The target was a YCII-related domain-containing protein from the Terrabacteria group.

Target sequence: MDLESFELVLLRRPADAPDYPDEELERIQSEHLAYHDRLRKSGEVATNGPVVGQPDPSLRGLTFYRTGSVERSRQLAEADPAVLAGRLAVDIMTWYCPPGTMSLPGTAVTLP

Starting nanobody, numbered sequentially along the chain: EVQLVESGGGLVQAGGSLRLSCVASGITLSGNIVAWYRQPPGNERDWVATIWYGLTFYADSVKGRFTVSRDNAKNTLYLQMNSLEPEDTATYYCWDSRKDIWGQGTLVTVSS

The predicted pose of the binder on its target:
């Protein structure tokens, strides 16, 4: 069976996330969006976006990395301005899908 | 001070309608992911509906019966609930993703 893999990051609001003045929260959000826009343009992120309807509202978004390295993708995810400010936390895992599912290819995987 | 205040709950017979309101102060709701959740007696909090800009999203259990909307001039979130069923009995909360803040809740009781 042929698959592709991506490094999937779940972005969560930690229970102890610091509260900032509203104007600072807007700035952090703006920098967070710009960071992901840069990573999409570089091809390191295949796609990302917020979630709605989740039972646990602490889950805020998904980011699909295509670096081929969980360690590299974690370093990139942890450099997110929202993560550095403590407003989001990173959970990272590997996500597998059929080839050609995403507009940019992942890492090719062949199962025995 | 950031505050969300729900109102409009009450006792209604099955098949009836209610409109809930959530008035925000100290935060602007426009542009945020803003949602209604509900907590049935003795159960966990469930997602009901979300609005983000002009996009609306609904749990399957309420789709077609409930409508979420926002009046940006009044900084108010609404939930129009039609064709109410006993299973809709719950405390309804509004939630703002930016500040991760909840209102105090408004109780809706649907009698058979």
């Amino acid at each position: 069976m042929d698959l592709e893999s991506f490094e999937l990051v779940l972005l969560r609001r930690p229970a102890d996330a610091p509260d900032y003045p509203d104007e600072e929260l807007e700035r952090i959000q703006s920098e967070h969006l710009a960071y992901h826009d840069r990573l999409r343009k570089s091809g390191e992120v295949a796609t990302n976006g917020p979630v709605v309807g989740q039972p646990d509202p602490s889950l805020r978004g998904l980011t699909f990395y295509r670096t081929g390295s969980v360690e590299r993708s974690r370093q990139l995810a942890e450099a997110d301005p929202a993560v550095l400010a403590g407003r989001l936390a990173v959970d990272i895992m590997t996500w597998y899908c059929p080839p050609g599912t995403m507009s940019l290819p992942g890492t090719a995987v062949t199962l025995p | 001070e950031v505050q969300l205040v729900e109102s409009g709950g009450g006792l209604v017979q099955a098949g009836g309608s209610l409109r809930l309101s959530c008035v925000a102060s100290g935060i602007t709701l426009s542009g945020n992911i803003v949602a209604w959740y509900r907590q049935p007696p003795g159960n966990e909090r469930d997602w009901v509906a979300t609005i983000w800009y002009g996009l609306t999203f609904y749990a399957d259990s309420v789709k077609g019966r409930f409508t979420v909307s926002r009046d940006n001039a009044k900084n108010t979130l609404y939930l129009q609930m039609n064709s109410l069923e006993p299973e809709d009995t719950a405390t309804y909360y509004c939630w703002d993703s930016r500040k991760d803040i909840w209102g105090q809740g408004t109780l809706v009781t649907v009698s058979s």

All structures and binding outcomes described here were computed, and none was measured experimentally.

## Variant 1: F57M, D100T

Binder F57, in CDR2, rested against target V52, while D100, in CDR3, formed a salt bridge with target R60. Replacing both weakened predicted binding, and the starting nanobody remained the working design. The variant could not be placed reliably on the target, and the two replacements' effects could not be separated.

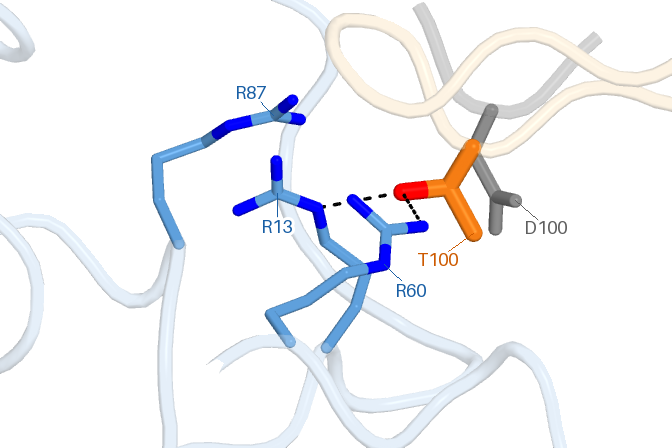
D100T near target R13, R60 and R87, with the old side chain gray, the new one orange and target residues blue. These views use one predicted model apiece and draw its polar contacts as dashes; the text goes by what most predictions agree on, which may be fewer bonds.

## Variant 2: I33L, T50N, D100S

Binder I33 (CDR1) touched target P50 and V52, T50 (CDR2) touched V52, and D100 paired with R60. The predicted effect was strongly negative. No dependable binding geometry emerged, and losing the charge at position 100 may again have contributed.

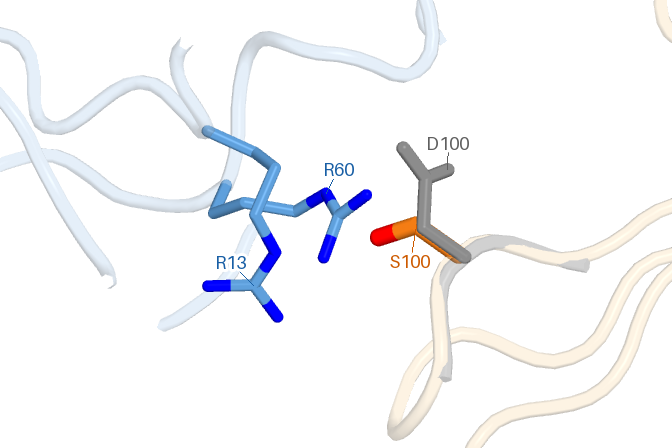
D100S near target R13 and R60, with the variant superimposed on the earlier design's pose.

## Variant 3: T28S, S97Q, R98W

Binder T28 (CDR1) had no consistent partner. In CDR3, the S97 backbone hydrogen-bonded to target R13 and R60, while R98 formed a salt bridge with target E26 and a backbone bond to R87. Predicted binding was stronger, and this variant became the working design.

S28 remained unengaged. Q97 hydrogen-bonded to target Q54 and the V51 backbone while staying against R60. W98 kept the R87 bond, added one to the target L25 backbone and packed against I28, Q29 and A82. Binder D100 also gained a salt bridge to target R13. Glutamine's reach and tryptophan's broad ring probably helped, although neither replacement was made alone.

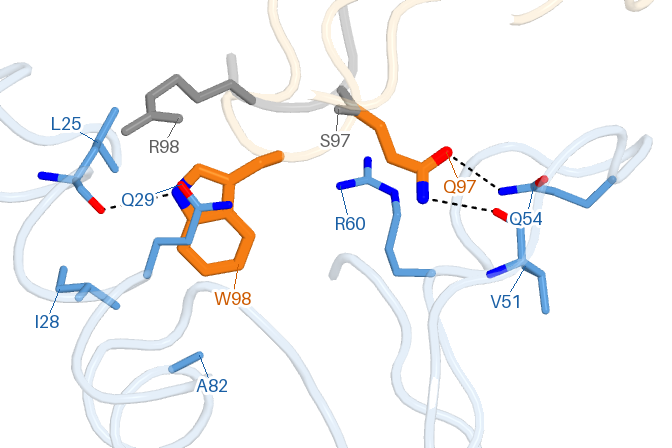
R98W and S97Q among target L25, I28, Q29, V51, Q54, R60 and A82.

## Variant 4: Q97N

Binder Q97 contacted target V51, Q54 and R60. Shortening it by one methylene had a negative predicted effect. N97 retained only the backbone bond to R60, suggesting that its amide could not reach the other partners.

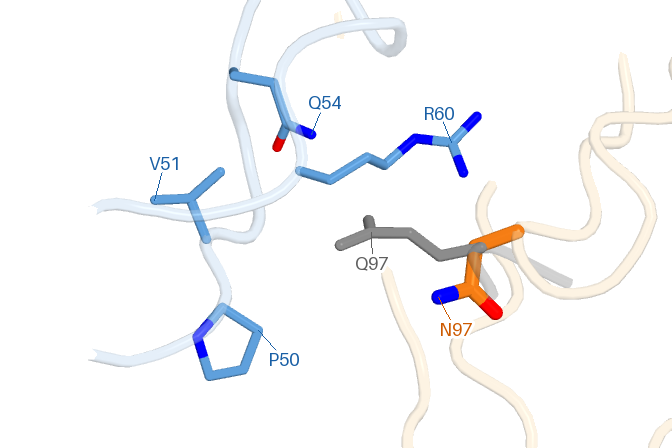
Q97N beside target P50, V51, Q54 and R60.

## Variant 5: Q97E

The same glutamine, hydrogen-bonded to target V51 and Q54, was exchanged for an acid of similar size. Binding was predicted to weaken. E97 formed a salt bridge with target R60 but lost both bonds, and binder D100 lost its bridge to target R13. Unlike glutamine, charged glutamate cannot donate a hydrogen bond, which may explain why length alone was insufficient.

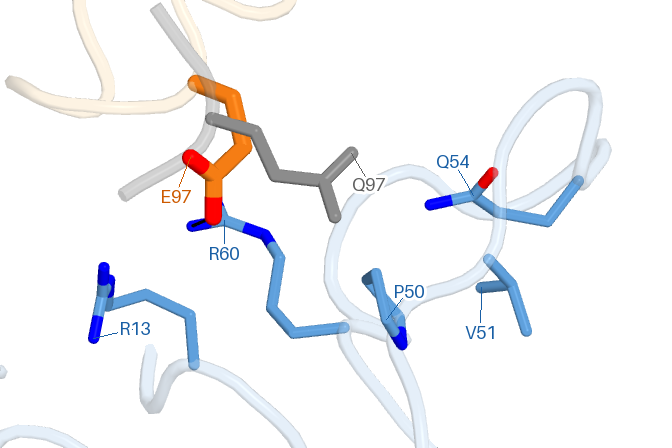
Q97E beside target R13, V51, Q54 and R60.

## Variant 6: T50S, W52L

In CDR2, T50 lay against target V52, and W52 against target P50. The predicted effect was positive, and both replacements entered the working design. S50 and L52 both contacted V52, although binder I33 lost that contact and W98 lost its bond to target R87. The smaller pair may have fitted better around the valine.

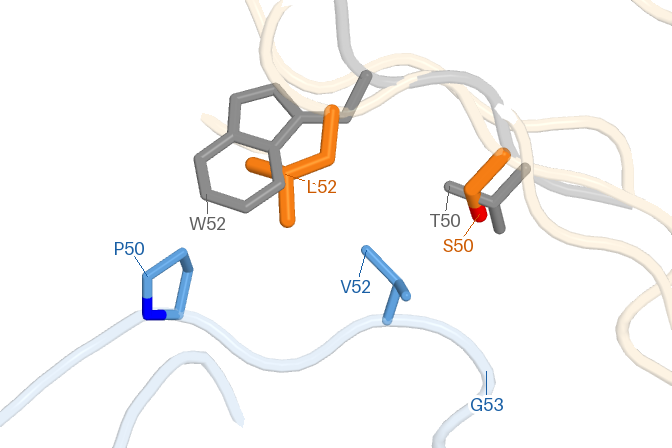
T50S and W52L near target P50, V52 and G53.

## Variant 7: N32D

Binder N32, in CDR1, only grazed target Q29. Aspartate strengthened predicted binding and was carried into the working design. D32 was equally peripheral, but binder W98 recovered its contact with target A82 and its bond to R87. The benefit may have been indirect, since the local contacts did not explain it.

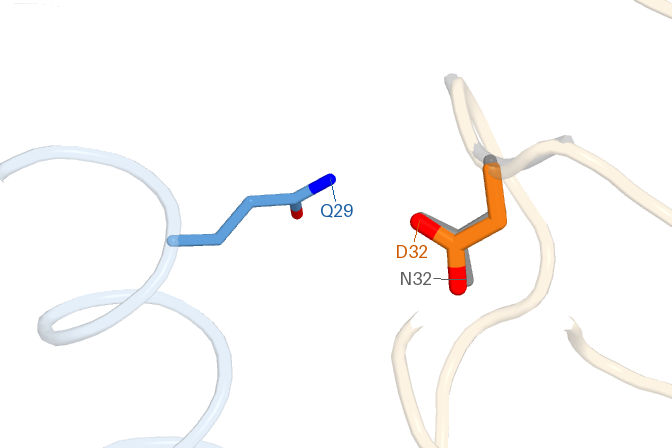
N32D beside target Q29.

## Variant 8: S28N, Q97V, D100V

The binder's S28 backbone now bonded to target D22, Q97 engaged target V51 and R60, and D100 bridged target R13 and R60. With all three replaced, predicted binding was much weaker. The complex could not be modelled with confidence, plausibly because valine offered neither an amide nor a negative charge.

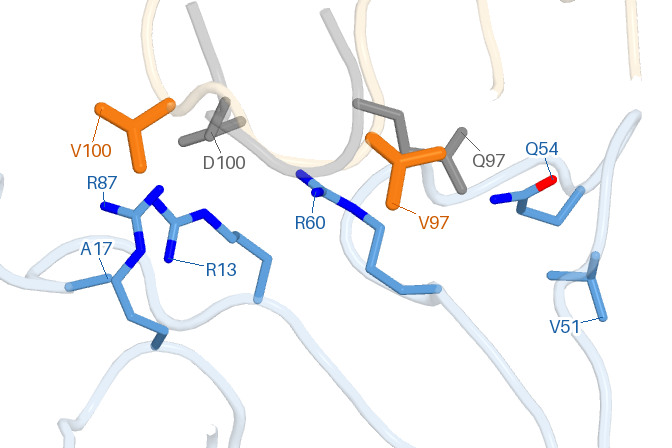
Q97V and D100V near target R13, V51, Q54 and R60.

## Variant 9: W95R, D100G

Binder W95, in CDR3, lay against target P57 and R60, while D100 paired with R13 and R60. This variant had a large negative predicted effect. Its position on the target was uncertain, but removing an acid and adding a base near two arginines probably created repulsion.

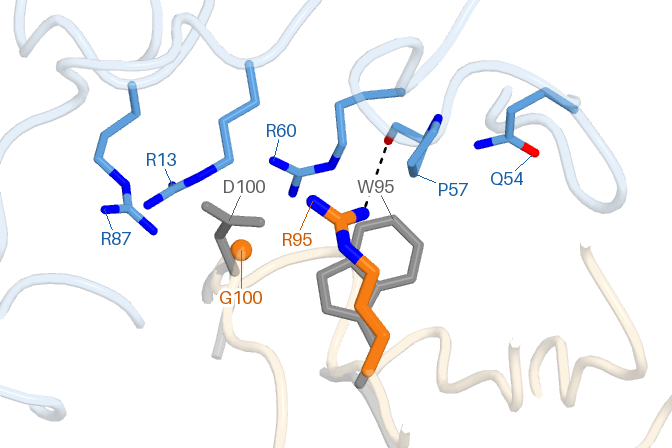
W95R and D100G near target R13, P57 and R60.

## Variant 10: I27N, F57L

Binder I27 (CDR1) touched target D22, and F57 touched target V52. Predicted binding fell sharply. N27 gained a hydrogen bond to D22, but binder S28 and K99 lost their bonds to that residue, and L57 scarcely reached V52. Either disruption could have outweighed the new bond.

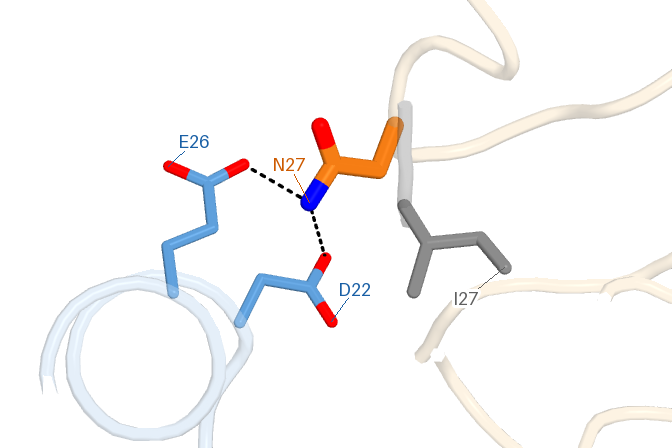
I27N beside target D22 and E26.

## Variant 11: W95E, W98Q

Binder W95 covered target P57 and R60, while W98 packed against target I28, Q29, A82 and L88. Without both rings, predicted binding was far weaker. E95 formed a salt bridge with R60, but Q98 made only glancing contacts. One charge pair apparently could not compensate for so much lost packing.

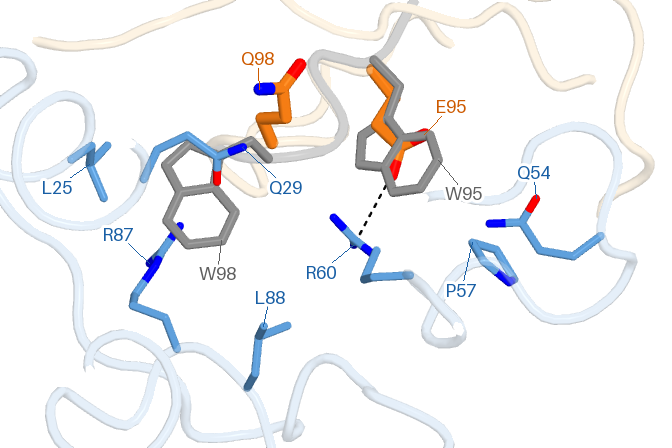
W98Q and W95E among target Q29, P57, R60, R87 and L88.

## Variant 12: D32Q, W95V

Binder D32 brushed target Q29, whereas W95 rested on target P57 and R60. The predicted effect was markedly negative. Q32 remained marginal, V95 made no persistent contact, and binder Q97 lost its V51 bond and R60 packing. The large ring may therefore have also supported the neighbouring loop.

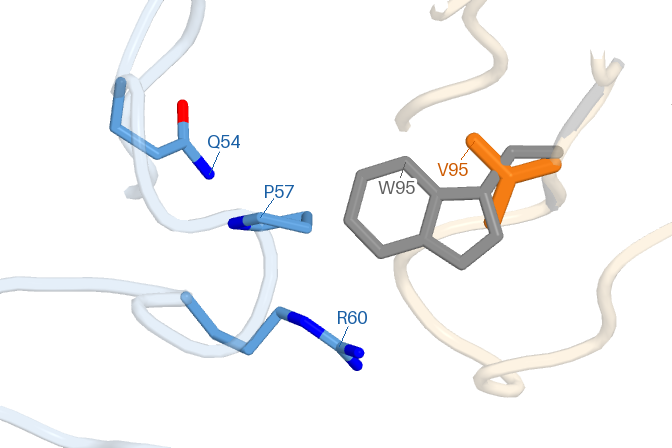
W95V near target Q54, P57 and R60.

## Variant 13: S28I, K99R

Binder S28 bonded to target D22, while K99 (CDR3) formed salt bridges with target D22 and E26 and lay along L25 and E26. The replacements weakened predicted binding. I28 disengaged, R99 kept the bridges but not the packing, and binder W98 lost target I28 and A82. Preserving the charge was seemingly not enough to preserve the fit.

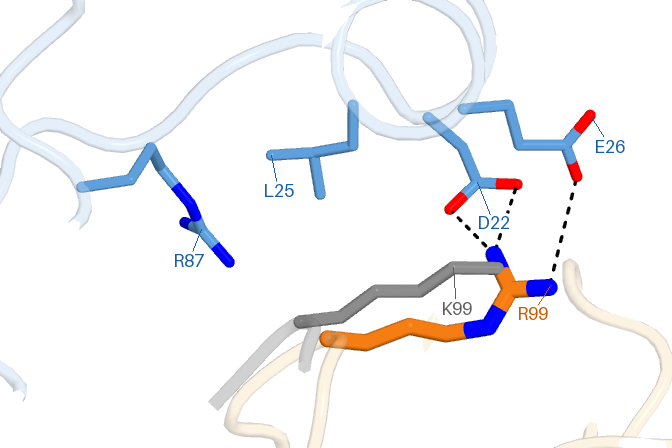
K99R beside target D22, L25, E26 and R87.

## Variant 14: I27R, D32H, K99Q

Binder I27 contacted target D22, D32 skimmed target Q29, and K99 paired with D22 and E26. Much weaker binding was predicted. R27 gained a salt bridge to E26, but H32 had no stable partner and Q99 lost both of lysine's bridges. A positive charge in CDR1 may have been a poor substitute for one in CDR3.

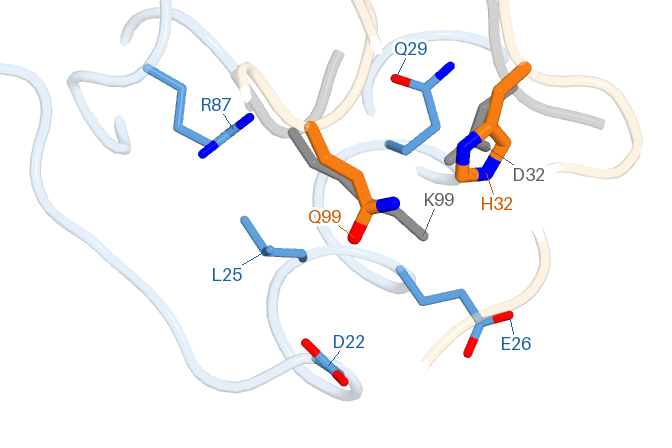
K99Q and D32H near target D22, E26, Q29 and R87.

## Variant 15: W98R, K99R

Binder W98 sat against target I28, Q29, A82 and L88, with K99 alongside on target D22, L25 and E26. Two arginines produced a strongly negative predicted effect. R98 packed only against L25, and R99 bonded to the target Y20 backbone but lost E26. Losing the aromatic surface was a likely contributor.

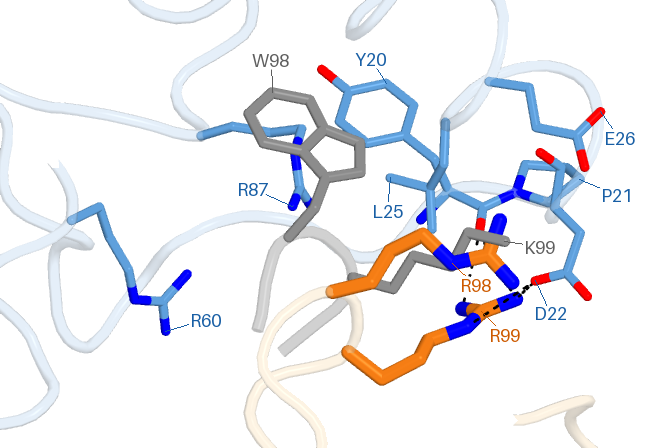
W98R and K99R near target Y20, D22, L25, E26 and R87.

## Variant 16: D32T

Binder D32 made only slight contact with target Q29. Threonine gave weaker predicted binding. T32 found no lasting partner and binder W98 lost target A82, again suggesting an indirect influence of position 32 on CDR3.

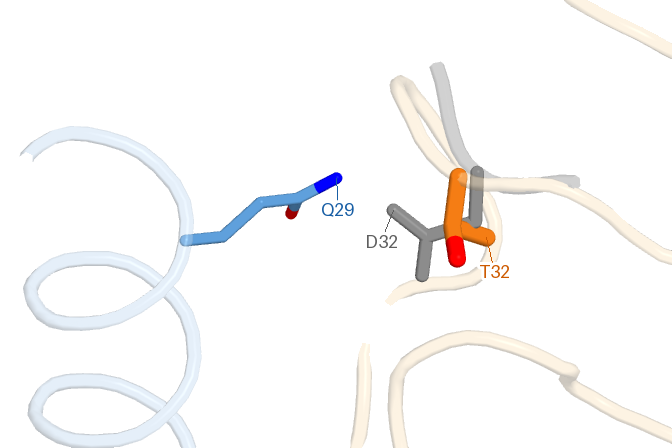
D32T beside target Q29.

## Variant 17: I27S, D32S, L52Y

Binder I27 and L52 contacted target D22 and V52, respectively, while D32 grazed target Q29. Predicted binding weakened greatly. S27 retained only faint contacts, S32 had none that persisted, and Y52 touched target P50 instead of V52. Binder W98 also lost target A82 and R87, so several losses may have combined.

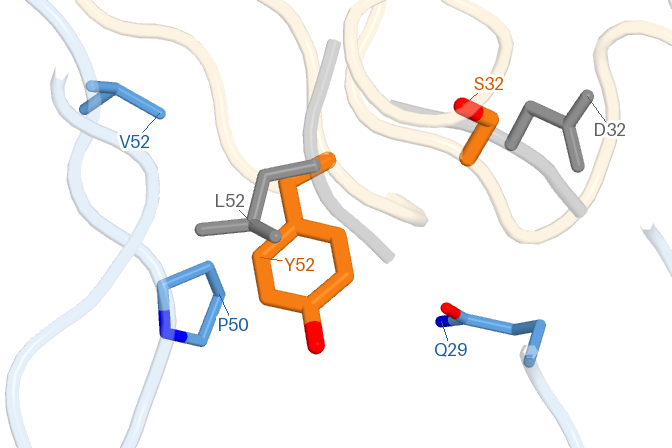
L52Y and D32S near target Q29, P50 and V52.

## The final design and the target's preferences

Variant 7 was the best design overall. It carried T28S, N32D, T50S, W52L, S97Q and R98W, and its predicted binding was far stronger than that of the starting nanobody, with a confidently modelled interface.

Final sequence: EVQLVESGGGLVQAGGSLRLSCVASGISLSGDIVAWYRQPPGNERDWVASILYGLTFYADSVKGRFTVSRDNAKNTLYLQMNSLEPEDTATYYCWDQWKDIWGQGTLVTVSS

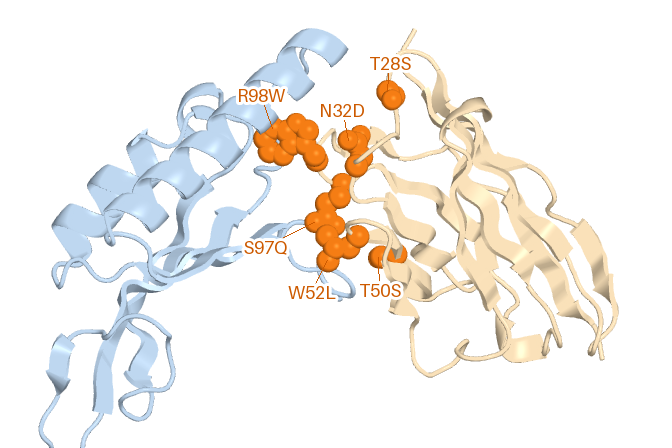
The final complex, with the target pale blue, the binder pale orange and side chains differing from the start as orange spheres.

The predictions favored a CDR3 that combined aromatic packing with complementary charges. Binder W95 covered target P57 and R60, W98 met target I28, Q29, A82 and L88, and Q97 supplied an amide long enough to reach the target V51 backbone. Binder K99 matched the target's acidic D22 and E26, while D100 matched its basic R13 and R60.

Around this core, the favored design placed a small S50 and hydrophobic L52 and F57 against target V52, set I27 and S28 beside target D22, and kept aspartate at position 32. Framework residues Y37, W47 and W102 contacted the target's G53 to P57 stretch but were never varied.

Single replacements argued against shortening or acidifying Q97 and against threonine at position 32. Combined replacements, though harder to attribute, argued against removing either CDR3 tryptophan, neutralizing D100, or replacing K99, I27 or F57. Variants that gained a salt bridge or hydrogen bond while giving up these features were consistently predicted to bind more weakly.